# Designing a minibinder against a PepSY domain-containing protein

The target is a PepSY domain-containing protein from Selenomonadaceae.

Target sequence: MTALVMVLFMGTALAAPRAMTVDDVAVAGIAPGNDLSYVRSIYGEPDSEKTIRIGNYNHPAYLVDYYGQGFVITYNIMEEGAWNPLVQTIESTNDALVMPSGIHVGMKIADVQQIFNNLKEQPSDKSGEKKYVSPLDGFGVTLSNGKEGIRFLVLQVDQKGIVQKILLTDKYADI

Starting binder sequence: MSEKVEALFDLYFRILFAHEDASKEALEKVEGDEEAEEVVYEIIGFYYDKVEPVLNKLYRLAKRLKKEEEQ

Predicted starting complex, target first:
């Protein structure tokens, strides 16, 4: 007499893609709108640092901190005397740095689109590369100086559909 | 989203990305050439002072119209 054992396993159902939220606009525990002291409490002093000016201004407009390979954090320092500037842009080209959603450099854009349903391909004049923006109309945010801004994600994708850069950025929405 | 609203967003992002990509590439390639760097920084300053405020106005319009069409 042979006993037949039926083993049922629960298959993993893929969740339907969802809209990105403002909490998703982060990588490696850092998001635009974080202040310099917060970032440095986690990552310490950067490996190298430089400033960028805009036009003929007497003082620099941006502070750029480089951490390891492919982790670049840009602070807005246009306001003279700012002690604790805010992160304006985070750039990752490092596949070890992960967004809360699990997205990282090296993923296929098709796989990212299984997570988020509000990525919009944008025209690009860079040959063979594409950009995806989410959300298209941005998240409204209040910057530390009281001005309103917008926050969004940009993914730079190569000809093979591979994410090459994650860019998280705030822009002023000057009312 | 209507074709009109989509075109406004496309215009905004096309100009934004072209400027950011081109200016970054230019600064990298002219690094060390003081005269060239000065001209590139002048263009960046012009964009910030004169172009960006109008682009922000465009973006705000696109957002408002999108919201109105969704209601």

All structures here are computed models of the binder with its target, and all binding outcomes are predicted from them rather than measured.

## R14S

Arg14, on the binder's first helix, rests against the target's Pro123. Replacing it with serine leaves predicted affinity about the same, so the starting design remains the parent. Ser14 only grazes the proline, and a salt bridge from binder Glu6 to target Lys120 disappears, suggesting that neither contact contributes much.

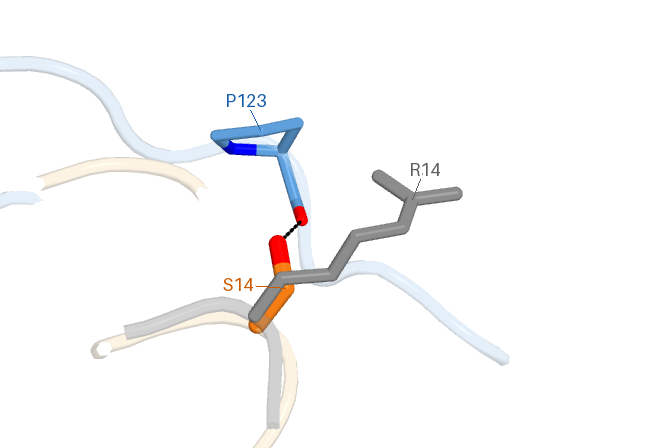
R14S beside target Pro123, with the old side chain in gray, the new one in orange and the target in blue. In every panel, a dashed line is a polar contact in that particular model; only those that persist from model to model count as bonds in the text.

## F9N

Phe9, also on helix 1, lies against target Leu136 and Asp137. With asparagine in its place, the mutant comes out behind in the prediction and is set aside. Asn9 keeps only the Leu136 contact. A small polar amide probably covers that leucine less well than an aromatic ring does.

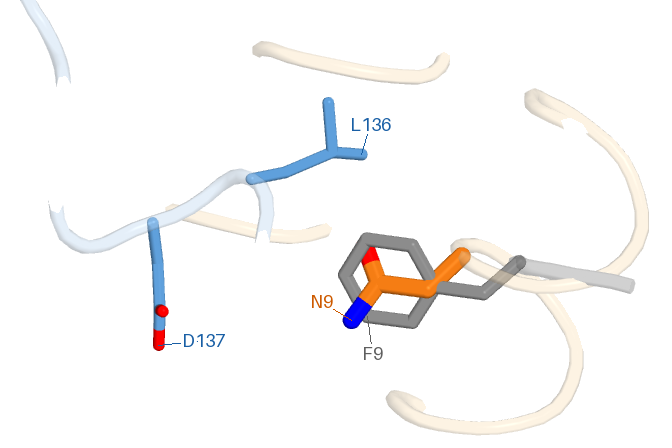
F9N with target Leu136 and Asp137.

## I44M

Ile44, on the binder's second helix, scarcely reaches the target's Ile54. A methionine here is computed to be favorable, and this mutant becomes the parent. Met44 packs against Ile54, probably because its longer, flexible side chain spans a gap that the branched isoleucine leaves open.

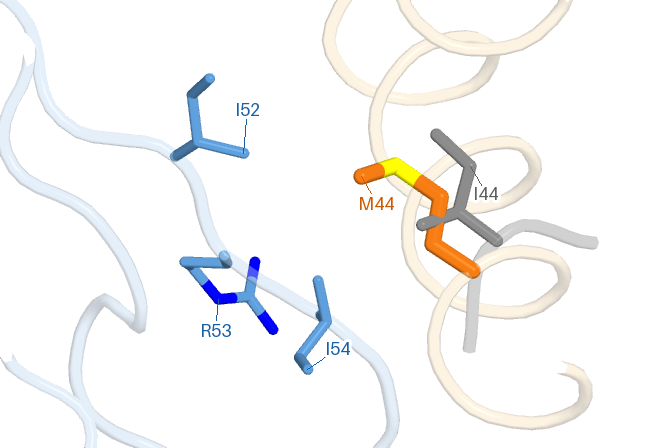
I44M with target Ile52, Arg53 and Ile54.

## M44F, P53I and Y59D

Three replacements fall on helix 2. In the parent, Met44 contacts target Ile54, and Pro53 has no lasting target contact. Binder Tyr59 hydrogen-bonds to the target backbone at Leu136, Asp137 and Gly138 while leaning on Asp137 and Ile150.

The modelled interface deteriorates sharply, and the parent is kept. The mutant cannot be placed reliably on the target, so its contacts are unknown. Exchanging a well-connected tyrosine for a negative charge near target Asp137 is a plausible cause, but either other replacement could contribute.

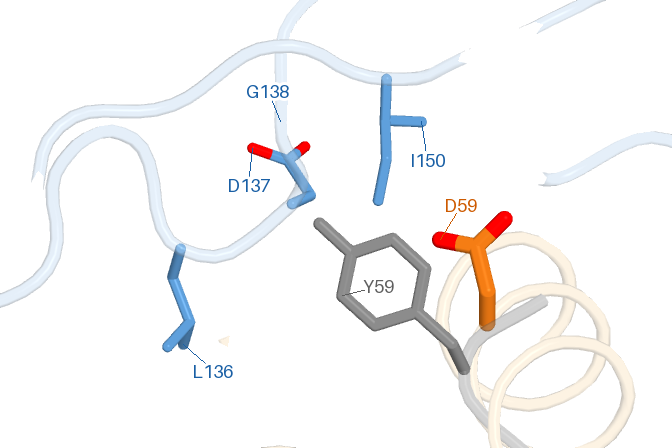
Y59D, laid onto the parent's pose, with target Leu136, Asp137, Gly138 and Ile150.

## F9R, E20D and R60K

On helix 1, Phe9 covers target Leu136 and Asp137, and Glu20 forms a salt bridge with target Lys171. On helix 2, Arg60 lies against target Ile175. Together, the three replacements are expected to reduce affinity, and they are not adopted.

Arg9 retains only Leu136, Asp20 loses the salt bridge, and Lys60 keeps Ile175 while hydrogen-bonding to the backbone of target Asp174. The missing ring and ion pair may both matter, though their effects cannot be separated here.

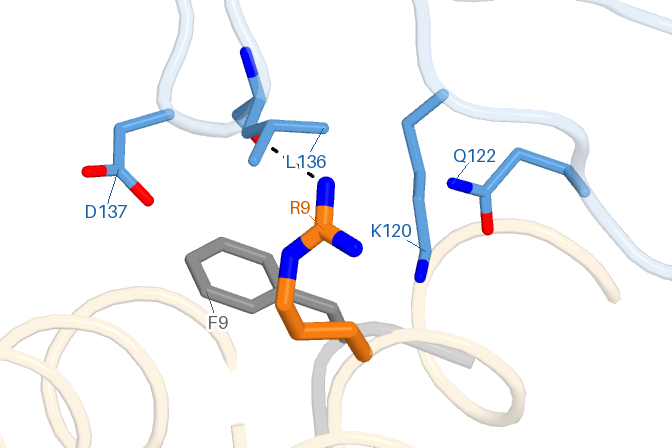
F9R with target Lys120, Gln122, Leu136 and Asp137.

## N56D

Asn56 on helix 2 sits against target Ala173. Aspartate has nearly the same shape but carries a negative charge. Predicted affinity decreases, and the parent stands. Asp56 forms a salt bridge with target Lys171, while binder Glu20 loses its own bridge to that lysine. The two acids appear to compete for one partner, adding charge to the interface with no net gain in pairing.

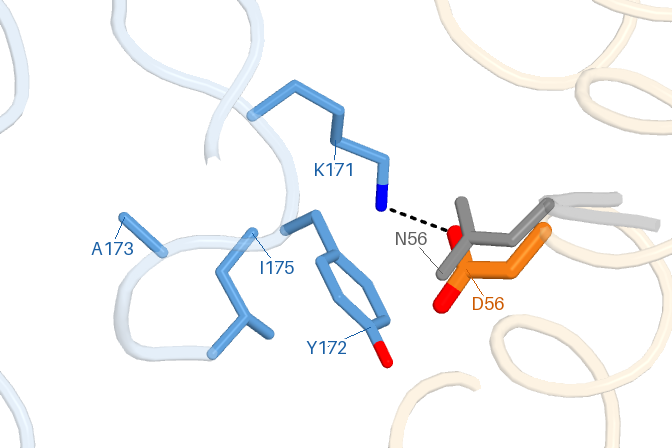
N56D with target Lys171, Tyr172, Ala173 and Ile175.

## F17L

Phe17 on helix 1 spreads over the target's strand residues Gln122, Lys131, Val133 and Val154. Its replacement by leucine is computed to be unfavorable, so phenylalanine stays. Leu17 reaches only Val154, and binder Glu20 again loses its salt bridge. Hydrophobic character alone seems insufficient on a surface that suits a broad, flat ring.

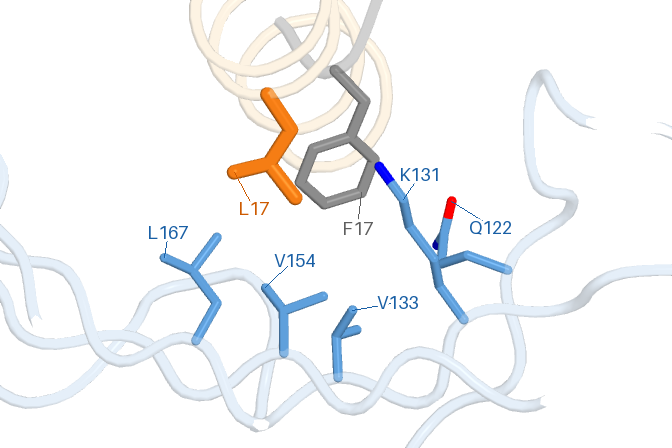
F17L with target Gln122, Lys131, Val133, Val154 and Leu167.

## D21V

Asp21 on helix 1 pairs with the target's Lys131. When valine takes its place, the modelled interface deteriorates, and the mutant is dropped. Val21 merely brushes target Leu167, and the binder shifts on the target. The lost salt bridge probably helps hold the helix in position.

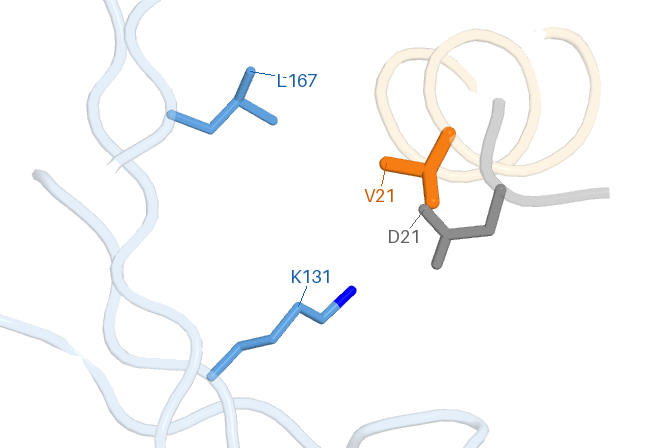
D21V with target Lys131 and Leu167.

## E20D, M44A and R60K

This mutant shortens binder Glu20, Met44 and Arg60, which contact target Lys171, Ile54 and Ile175, respectively. It comes out behind the parent in the prediction and is not carried forward.

Asp20 keeps the salt bridge this time, but Ala44 hardly reaches Ile54, and Lys60 only skims target Asp174 and Ile175. Lost packing at position 44 would fit the earlier gain from methionine, although this mutant does not isolate it.

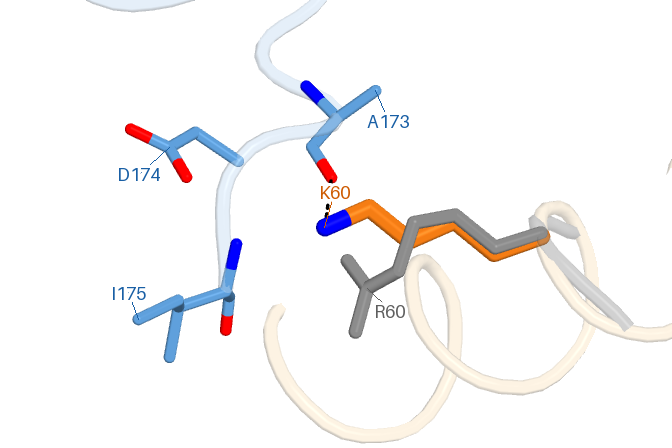
R60K with target Ala173, Asp174 and Ile175.

## F9L, E42F and Y59I

Binder Phe9 and Tyr59 both engage the target loop around Leu136 and Asp137, while Glu42 on helix 2 lightly touches target Gly55. With all three replaced, predicted affinity decreases greatly, and the parent is retained.

Leu9 preserves the old contacts, and Phe42 remains marginal. Ile59, lacking tyrosine's reach and hydroxyl, loses the backbone hydrogen bonds and the packing on target Asp137 and Ile150. That loss is the likeliest explanation, though Y59I is not tested alone.

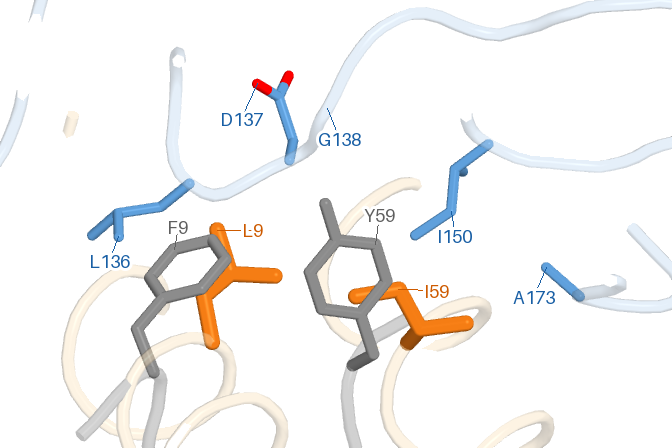
Y59I and F9L with target Leu136, Asp137, Gly138, Ile150 and Ala173.

## P53A

Pro53 lies within helix 2 and makes no persistent contact with the target. Alanine here is computed to be strongly unfavorable, so proline stays. Ala53 has no steady partner either, and local contacts therefore do not explain the result. Proline tends to bend a helix, and this one may set a shape that fits the target, which would be consistent with the rearranged contacts along helix 1.

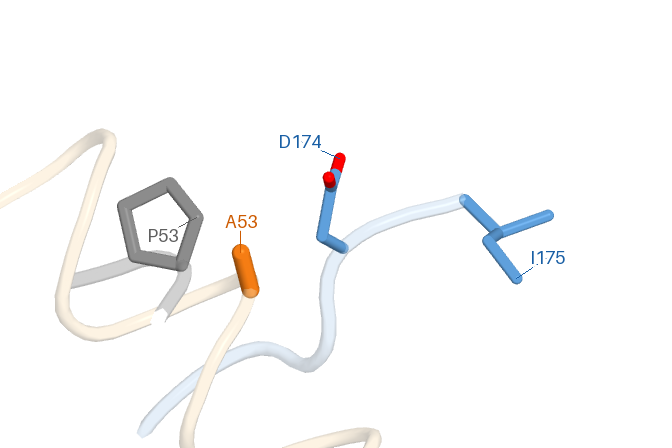
P53A with target Asp174 and Ile175.

## Y41V

Tyr41 on helix 2 leans on target Arg53 and shares a backbone hydrogen bond with target Gly55. Exchanging it for valine is expected to enhance affinity, and the mutant becomes the parent, now carrying I44M and Y41V.

Val41 keeps the hydrogen bond and packs against target Arg53, Ile54 and Gly55. The compact side chain probably fits this loop more closely than the bulky ring does.

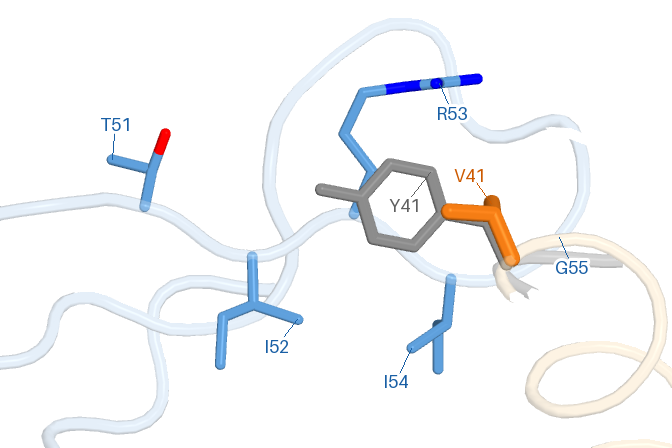
Y41V with target Thr51, Ile52, Arg53, Ile54 and Gly55.

## F13M

Phe13 on helix 1 touches target Gln122, Val133, Leu136 and Phe152. The methionine mutant comes out level in the prediction and does not displace the parent. Met13 retains Val133 and Phe152, while binder Tyr12 and Phe17 also settle against Phe152. These neighbors may compensate for the missing ring.

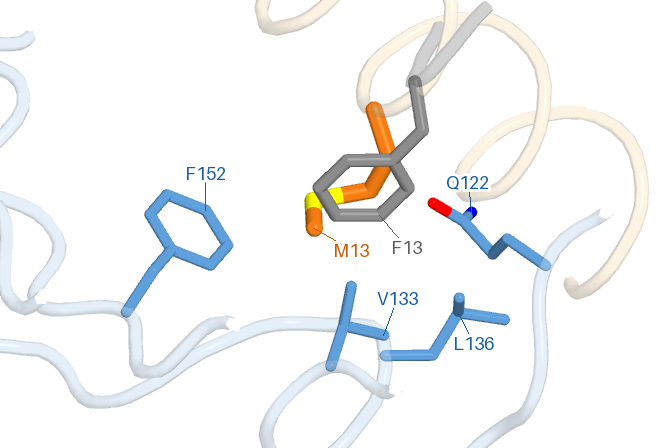
F13M with target Gln122, Val133, Leu136 and Phe152.

## D21E

Binder Asp21, the partner of target Lys131, is lengthened by one methylene group. The replacement is computed to be about neutral, and the parent keeps aspartate. Glu21 makes the same salt bridge. Taken with D21V, this suggests that charge matters more here than exact length.

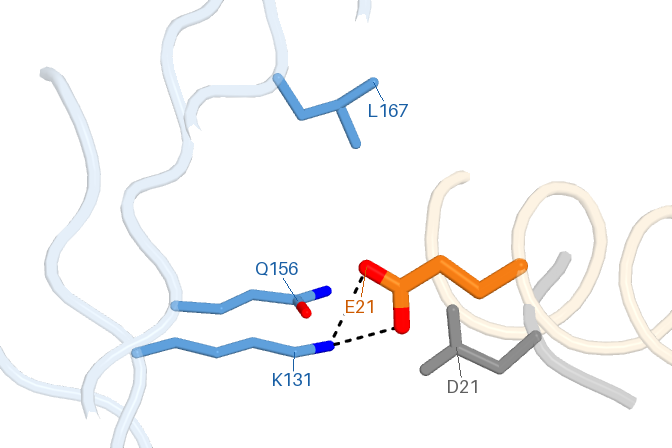
D21E with target Lys131, Gln156 and Leu167.

## R60N

In the current parent, Arg60 lies along target Ala173, Asp174 and Ile175, hydrogen-bonding to the backbone of the first two. Predicted affinity hardly changes with asparagine, and the parent stands. Asn60 makes only glancing contact with Asp174. The arginine's interactions may be worth little because immobilizing a long side chain and displacing its water offset the gain.

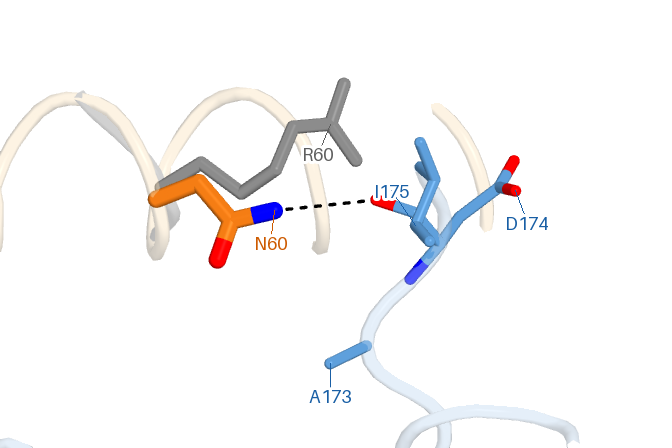
R60N with target Ala173, Asp174 and Ile175.

## F9R, R14S and V41Y

Binder Phe9 contacts target Leu136 and Asp137, Arg14 meets target Pro123, and Val41 fits the target loop from Arg53 to Gly55. The triple mutant comes out far behind in the prediction and is discarded.

Arg9 lies against target Leu136 and the like-charged Lys120, Ser14 leaves Pro123, and Tyr41 rests on target Ile52 and Ile54. Binder Tyr48 and Tyr59 also lose their packing on target Met78 and Asp137, respectively. Since R14S alone is about neutral in the starting design, removing Phe9 and undoing Y41V are the more likely causes.

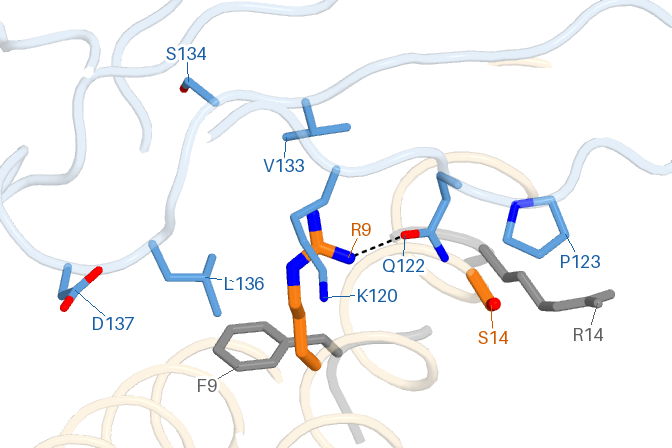
F9R and R14S with target residues including Lys120, Gln122, Pro123, Leu136 and Asp137.

## E3K, L16N and E20D

All three replacements lie on helix 1. Glu3 has no stable target contact, Leu16 grazes target Phe152 and Lys171, and Glu20 pairs with that lysine. The modelled interface improves, and all three are carried forward.

Asn16 now packs against Lys171, Asp20 maintains the salt bridge, and Lys3 still has no steady partner. A polar amide beside a short acid may suit the lysine better than the earlier pair. No single replacement can be credited, however, and E20D also appears in two mutants computed to be unfavorable.

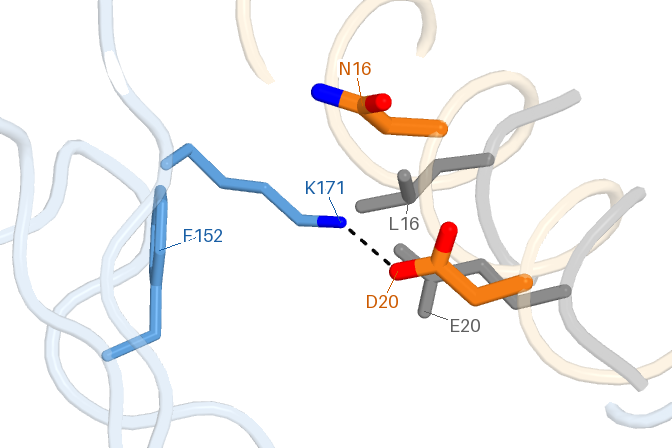
L16N and E20D with target Phe152 and Lys171.

## The design with E3K, L16N, E20D, Y41V and I44M

The best design carries these five replacements. It comes out far ahead of the starting binder in the prediction, and its interface is modelled with confidence.

Final binder sequence: MSKKVEALFDLYFRINFAHDDASKEALEKVEGDEEAEEVVVEIMGFYYDKVEPVLNKLYRLAKRLKKEEEQ

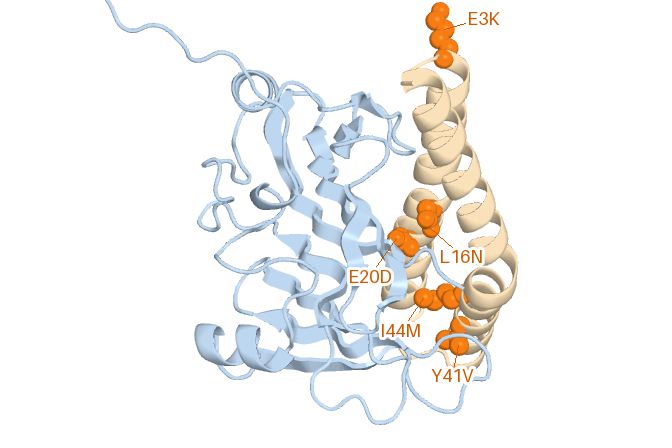
The final complex, with the target in pale blue, the binder in pale orange and the side chains that differ from the start as orange spheres.

## What this target wants from a binder

On helix 1, the predictions favor large hydrophobic side chains followed by acids. Binder Phe9 covers target Leu136, while Phe13 and Phe17 lie across the target's strands, with Phe17 finally contacting Phe152, Val154, Leu167, Thr169 and Lys171. Position 13 tolerates methionine, but position 17 prefers its ring to leucine. Either acid at position 21 pairs with target Lys131, and binder Asn16 and Asp20, introduced together with Lys3, meet target Lys171.

On helix 2, the predictions favor a compact valine at position 41 and a long methionine at position 44, both against the target loop around Ile54. They also support keeping binder Pro53, probably for helix shape, and Tyr59, which bonds to the target's Asp137 backbone but is tested only alongside other replacements. Binder positions 14 and 60 accept smaller polar residues with little predicted effect.

The changes to avoid, according to the models, are a polar or charged residue at binder position 9, loss of the acid at 21, a competing acid at 56, and removal of the proline at 53, even though it has no steady contact with the target.